# A minibinder interface on a bacterial DUF1833 protein

An arginine in a loop near the C-terminus was the most distinctive residue of this site on a bacterial DUF1833 domain-containing protein. The starting design, a 68-residue minibinder, met it with charged side chains, nonpolar packing and backbone hydrogen bonds. All structures and effects on binding described here were computed predictions, not measurements.

Target sequence: MRSVHTQVSALLNEEAIPYTLEEGVFVVDQIRDTVRFTTRITTDFFNGRIQTLIVDTSAPLVQVQTLGPDTSGGSPSLQPCEREQVYALVSLLNPITELLGSLSFDSATATINHTWRVPIPATLDQKTFSTVVNAGLNSIDVCRPELVAVASGEKTATAALLKLISPRAQTDGDAHAFSA

Starting binder sequence: MVEEKIEKIIEELKKEQGEDSEAILIISDEPPPRVAAIIKTKNKSTKKFILIPNEDGSEIKVFEFGKN

Folding the sequences together gives this model.
């Protein structure tokens, strides 16, 4: 049985995903559209078998760079009411999407986080690993423009939700077409 | 049965994505079950769907997450 770190390292290498290993945590940094996404991969394991794959991805929601000695002097854009709308959007999304991992907002750092804890009932295969490891980046990448719009006060949480969660029209046959 | 309706919807969604599509399903523990479906095609396109049955399981709402 290969070590857990060797198993995860092999999976990352197969995906051609560059990483660093910091105190037992695999760290992947990626930049998309000038936004830095940081993904942290850990495991729960027993007897060298991975029991749970834990993937935490974070990205800044607003620009917090150049916060010098006085963080109040940076370029914070969040107001109390805007912050409440960010929390509201996260709260509206999670009950719908939490099977794909949970979102959270850290208002102190203006950071959006996605965490997915996936039980691994047998052997962690490449397809499962690829799906889970990319889920946070993909989820945040999709949600972030709406979260930014809410944080800036351009949208309400409800309007942003309707953009992110699209009901599909059901094909119920022709019998109901003329009753609508 | 709600499970049969979910299976039918998943097969329809897979068919829409292409004949080579594969689905990964995440299913909640509580009845009636909610399902998240991650559907991939041969060319690695990925779509995510959330299936939410109503309380008696007679209807299943289907949402696409992150459409557009």
């Amino acid at each position: 049985m290969r070590s857990v770190h060797t198993q995860v390292s092999a999976l990352l290498n197969e995906e051609a995903i560059p990483y660093t290993l910091e105190e037992g945590v695999f760290v992947v940094d990626q930049i998309r559209d000038t936004v830095r996404f940081t993904t942290r991969i850990t495991t729960d394991f027993f007897n060298g078998r991975i029991q749970t794959l834990i993937v935490d991805t974070s990205a800044p929601l607003v620009q917090v760079q150049t916060l010098g000695p006085d963080t109040s002097g940076g370029s914070p854009s969040l107001q109390p009411c805007e912050r409440e709308q960010v929390y509201a959007l996260v709260s509206l999304l999670n009950p719908i999407t939490e099977l794909l991992g949970s979102l959270s907002f850290d208002s102190a750092t203006a950071t959006i986080n996605h965490t997915w804890r996936v039980p691994i009932p047998a052997t962690l295969d490449q397809k499962t690993f690829s799906t889970v490891v990319n889920a946070g980046l993909n989820s945040i990448d999709v949600c972030r423009p709406e979260l930014v719009a809410v944080a800036s006060g351009e949208k309400t949480a409800t309007a942003a939700l309707l953009k992110l969660i699209s009901p599909r029209a059901q094909t119920d046959g022709d019998a109901h077409a003329f009753s609508a | 049965m709600v499970e049969e309706k979910i299976e039918k919807i998943i097969e329809e969604l897979k068919k829409e994505q292409g004949e080579d599509s594969e689905a990964i399903l995440i299913i909640s523990d509580e009845p009636p079950p909610r399902v998240a479906a991650i559907i991939k095609t041969k060319n690695k396109s990925t779509k995510k769907f959330i299936l939410i049955p109503n309380e008696d399981g007679s209807e299943i709402k289907v949402f696409e997450f992150g459409k557009n």

That arginine, target R168, formed salt bridges with binder E16 and E64. The binder's strand 4 paired with the target backbone at L164, S166 and R168, while strands 1 to 3 covered a largely nonpolar surface including target I96, L99, L100 and W116. Each trial mutated the working design, meaning the best so far, and was compared with it.

## Strand 1 and the tryptophan patch

In trial 1, I26F made the binder's predicted affinity climb sharply. The isoleucine on strand 1 had packed against target L99 and W116. The phenylalanine kept the W116 contact, and nearby binder S28 now lay against L99. A broad aromatic ring probably covered the tryptophan's surroundings better than a smaller, branched side chain. I26F entered the working design.

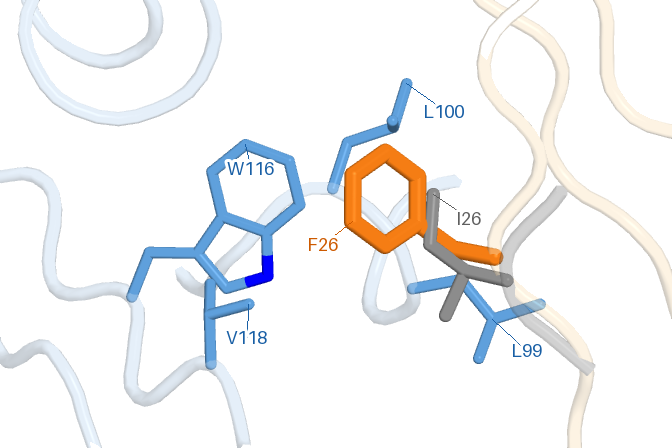
I26F near target L99, L100, W116 and V118, with the old side chain in gray, the new one in orange and target residues in blue. Each close-up shows one of several predicted models, with close polar atoms joined by dashes; the description keeps to bonds found in a majority of the models.

## Strands 2 and 4 and the arginine loop

In trial 2, I38Q+E64T+K67N rendered the binder far less potent in the model, and no reliable complex emerged. Binder I38 had packed on target L100 and T131, E64 had formed a salt bridge with R168, and K67 had rested on S166. Placing a polar amide against leucine and removing a charge partner of the arginine were both plausible costs, but could not be separated. The set was discarded.

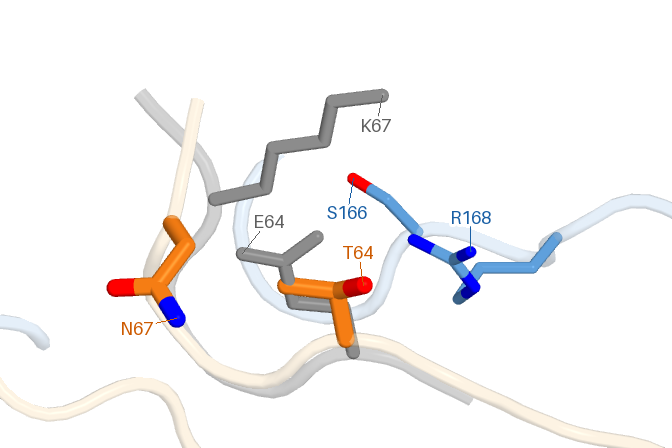
E64T and K67N with target S166 and R168.

E16S+R34L+V62L, applied in trial 3, yielded a much looser predicted binder with no dependable placement. The mutations removed the charges behind the salt bridges from binder E16 to target R168 and from binder R34 to target E98. They also enlarged V62, which had packed on R168 and hydrogen-bonded to its backbone. Lost charge pairing or crowding might have been responsible, and none was kept.

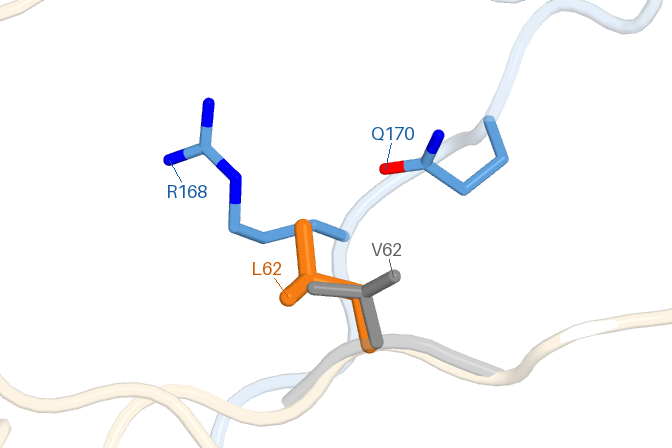
V62L, laid onto the earlier design's pose, with target R168 and Q170.

Trial 4 tested I60N, which greatly lowered predicted affinity. The isoleucine on strand 4 had only grazed target Q170, and the asparagine made no consistent target contact. Elsewhere, binder F65 gained packing on target S139, while E64 lost its salt bridge with R168. So marginal a contact at position 60 hardly explained the drop; asparagine, which suits strands poorly, may have unsettled strand 4. I60 was retained.

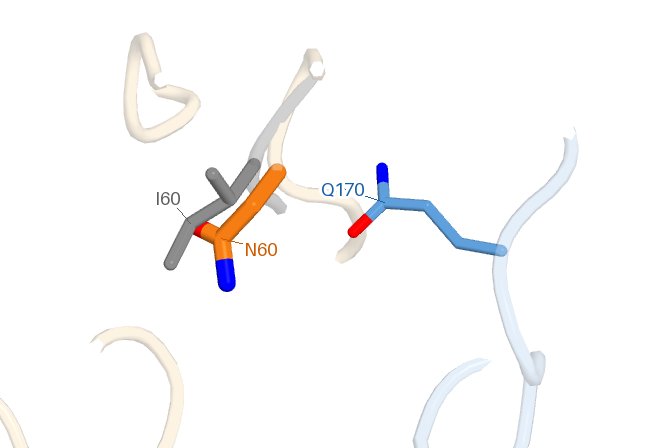
I60N with target Q170.

With V35L+F65V applied in trial 5, predicted binding was greatly reduced, and the binder could not be placed with confidence. Binder V35 had merely brushed target L99, whereas F65 had packed among T97, C143 and I165. Valine would fill much less of that space, making F65V the likelier cause, although it was not tested alone. Both mutations were dropped.

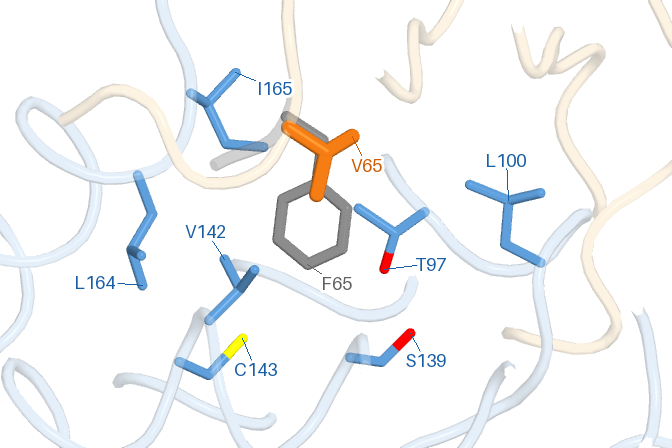
F65V, laid onto the earlier design's pose, with target T97, L100, S139, V142, C143, L164 and I165.

## Positions facing the target helices

In trial 6, I24L+R34K made predicted affinity rise. On strand 1, binder I24 had packed on target K127 and T131, and the leucine kept only T131. The loop residue R34 had formed a salt bridge with target E98, whereas the lysine preserved the charge but only skimmed P95, E98 and L99. These sparser contacts did not explain the gain, and neither mutation could be credited alone. Both joined the working design.

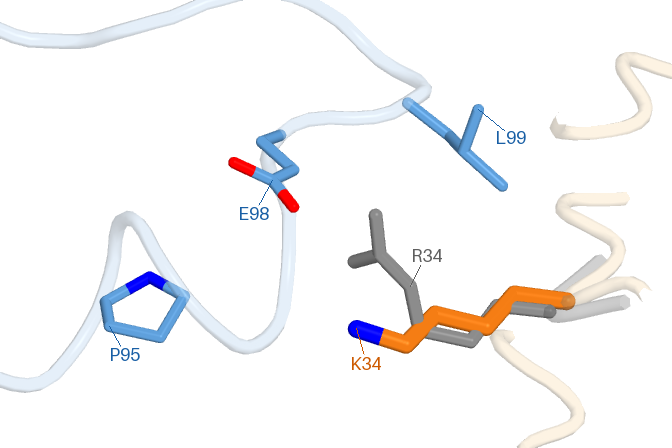
R34K with target P95, E98 and L99.

In trial 7, K40L+T46V+K67A rendered the binder more potent in the model. Binder T46 on strand 3 had made no persistent target contact, but the valine packed against N134, A135 and N138 on a target helix. L40 stayed marginally in touch with target T131, and A67 gave up most of the lysine's packing on S166. Exchanging the hydroxyl at position 46 for a methyl group may have improved the fit to the helix, though no variant isolated that effect. All three were carried forward.

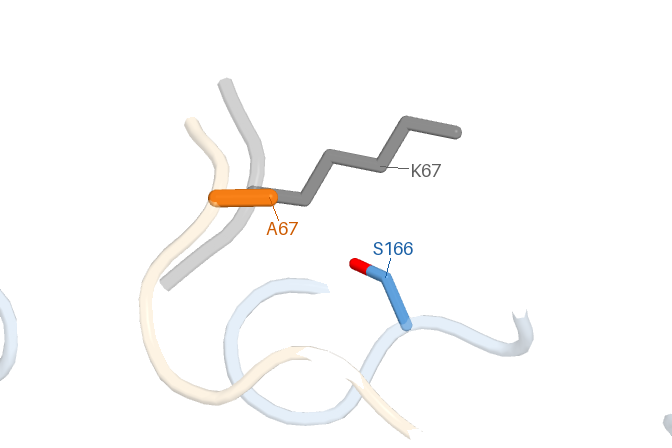
K67A with target S166.

## The strand 4 pairing

E64D, applied in trial 8, yielded a looser predicted binder. The aspartate kept the backbone hydrogen bond to target S166 and the packing on R168, but lost the glutamate's salt bridge with R168. Binder F65 gained a contact with target L100. Being one methylene shorter, aspartate perhaps met the arginine less comfortably. The working design kept E64.

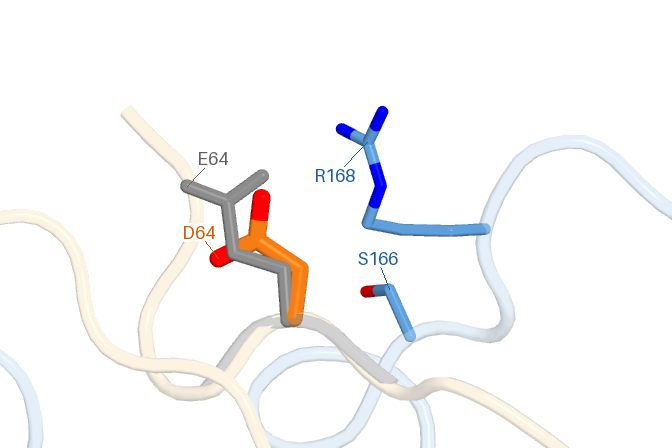
E64D with target S166 and R168.

Trial 9 combined V2L+F63Y+E64D, which lowered predicted affinity. Binder position 2 had no lasting target contact in either form, and Y63 packed on target I165, S166 and P167 as the phenylalanine had. D64 did form the R168 salt bridge here, so its absence could not be a general explanation for results with aspartate. Binder F65 again gained target L100, while I50 lost I96 and T97. The set was not adopted.

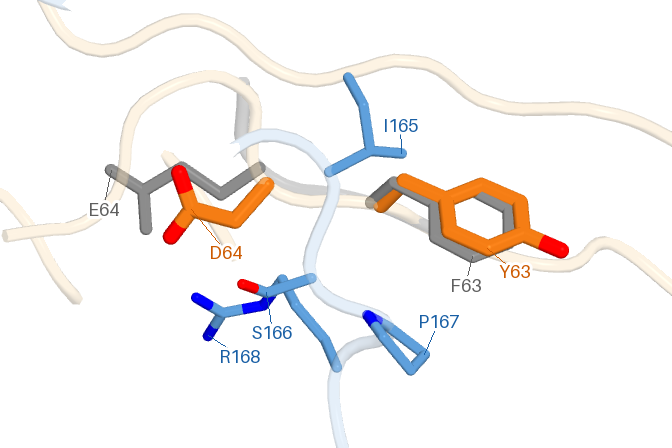
F63Y and E64D with target I165, S166, P167 and R168.

With F63Y+E64D applied in trial 10, predicted binding was reduced. The tyrosine's added hydroxyl brought no new partner. D64 kept the backbone bond to target S166 and the salt bridge with R168, but no longer packed on the arginine, and binder F65 again reached L100. Because E64D alone had also fared worse, no separate cost could be assigned to F63Y. Neither was kept.

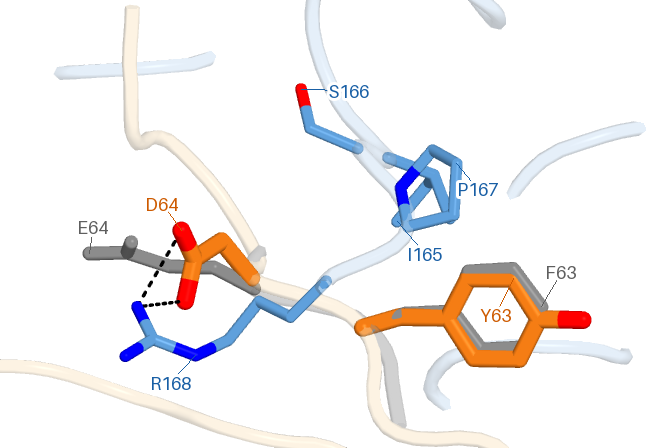
F63Y and E64D beside target I165, S166, P167 and R168.

## The sheet face and adjoining loops

In trial 11, L24H+F65N made predicted affinity fall steeply, leaving no credible bound arrangement. Binder L24 had packed on target T131, and F65 on T97, S139, C143 and I165. Both replacements put polar groups into packed positions. As in trial 5, loss of the ring at position 65 was a reasonable suspect, but a second mutation clouded the inference. The pair was rejected.

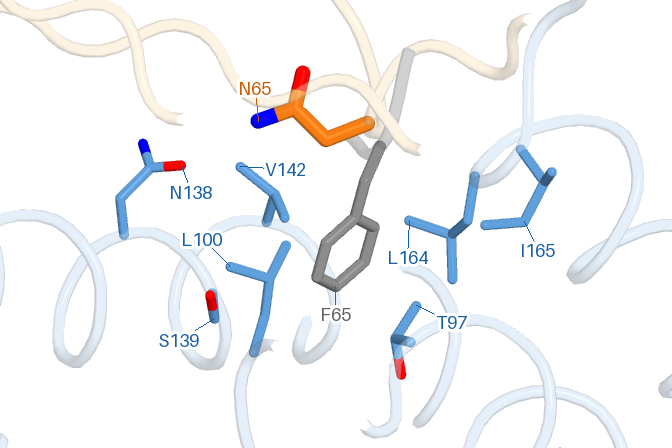
F65N, laid onto the earlier design's pose, with target T97, L100, N138, S139, V142, L164 and I165.

In trial 12, V35I+F49Y+G66L rendered the binder far less potent in the model, with its position unresolved. Binder V35 had lightly touched target L99, F49 had packed on R168, and G66 had hydrogen-bonded to the L164 backbone. Glycine permits close approach and backbone angles that leucine disfavors, so G66L may have disrupted the end of the strand pairing. The other mutations could also have contributed, and all were dropped.

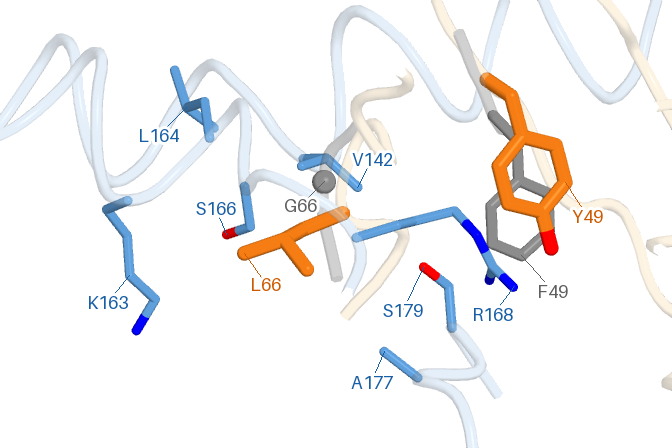
G66L and F49Y with target V142, K163, L164, S166, R168, A177 and S179.

S28R+E64D, applied in trial 13, yielded a looser predicted binder. The arginine kept the serine's contact with target L99 and added packing and a salt bridge with E98, while D64 preserved the glutamate's contacts. The binder shifted, however: K34 lost the salt bridge it had by then formed with E98, E22 stopped packing on target K127, and A36 left L99. Binder A37 moved onto L99 and L100, and I39 onto L100. The new charge pair apparently replaced an existing one, and the mutations were not retained.

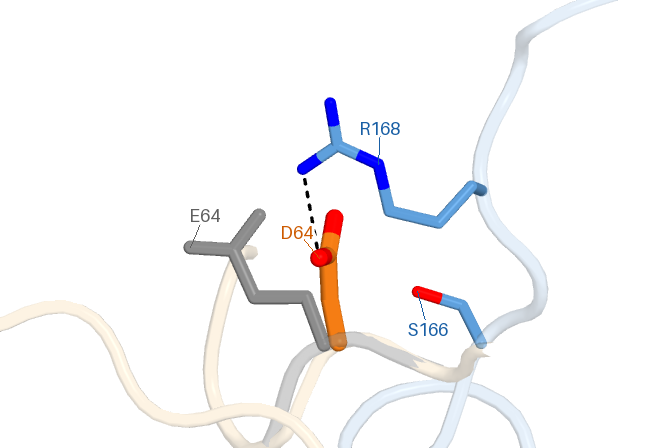
E64D beside target S166 and R168.

Trial 14 introduced I38W+K48Y, which greatly lowered predicted affinity and gave no trustworthy complex. Binder I38 had sat among target L100, W116, T131 and A135, while K48 had packed on L100 and S139 and hydrogen-bonded to N138. Two bulky rings probably overfilled this closely packed region, and the lysine's amino group was lost as well. Both were discarded.

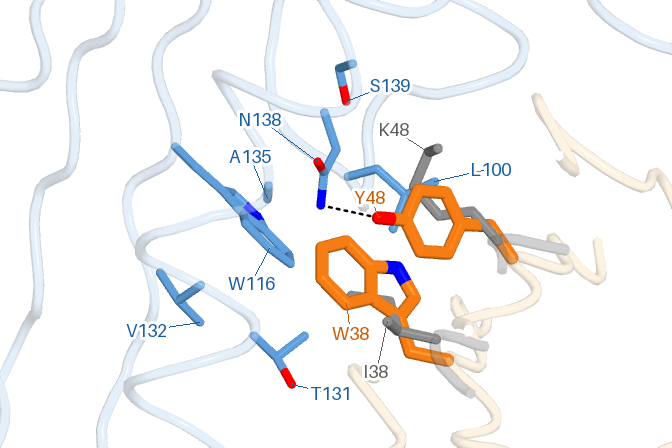
I38W and K48Y with target L100, W116, T131, V132, A135, N138 and S139.

With S28R+F63Y+E64D applied in trial 15, predicted binding was reduced. Binder R28 again paired with target E98, and Y63 and D64 reproduced their predecessors' contacts. The binder again shifted, with K34 losing its E98 salt bridge and A37 replacing A36 against target L99 and L100. Binder I9 also reached target F178. The shift recurred with S28R, suggesting that the long side chain displaced the sheet, but E64D left its effect on affinity uncertain. The working design was unchanged.

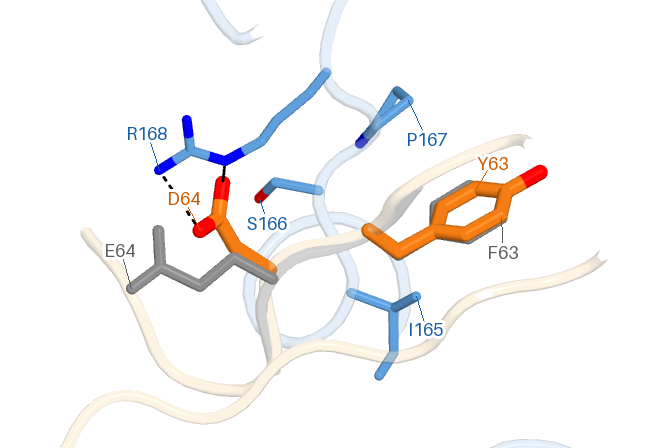
F63Y and E64D shown with target I165, S166, P167 and R168.

In trial 16, F49E+I60L made predicted affinity drop steeply, and no convincing binding mode remained. Binder F49 had packed on target R168, and I60 had just reached H176. Glutamate offered the arginine an opposite charge but removed a flat packing surface. Position 60 had also been sensitive in trial 4, so either mutation could have been responsible. Neither was adopted.

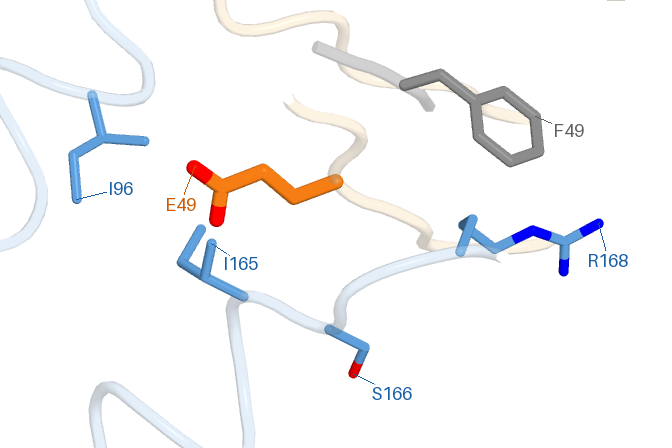
F49E, laid onto the earlier design's pose, with target I96, I165, S166 and R168.

## The whole interface

The best design came from trial 7 and carried I24L+I26F+R34K+K40L+T46V+K67A. Its interface was modelled with confidence, and its predicted binding was far better than that of the starting design.

Final binder sequence: MVEEKIEKIIEELKKEQGEDSEALLFISDEPPPKVAAIILTKNKSVKKFILIPNEDGSEIKVFEFGAN

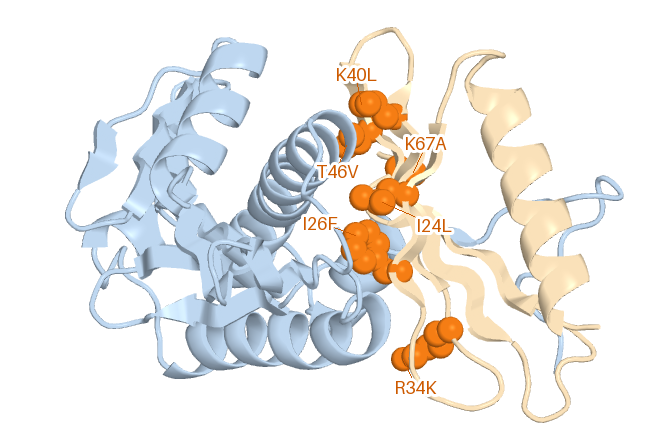
The final complex, with the target in pale blue, the binder in pale orange and side chains that differ from the start as orange spheres.

The predictions favored a binder sheet with well-fitted nonpolar side chains. The clearest preference was for phenylalanine at position 26, against target L99, W116 and V118. The best design also placed medium-sized aliphatic residues at 24, 38, 46 and 50, a small A36 over target L99 and L100, and the F65 ring among T97, S139, C143 and I165. Binder K34 paired with target E98, and K48 hydrogen-bonded to N138.

Along target L164 to R168, the predictions favored an intact backbone pairing through binder V62, E64 and G66, with F63 packed alongside and E16, F49 and E64 surrounding the arginine. They disfavored aspartate at 64 and asparagine at 60. On the weaker evidence of combined mutations, they also argued against small or polar residues at 65, polar or bulky ones at 38, leucine at 66, arginine at 28 and replacement of F49.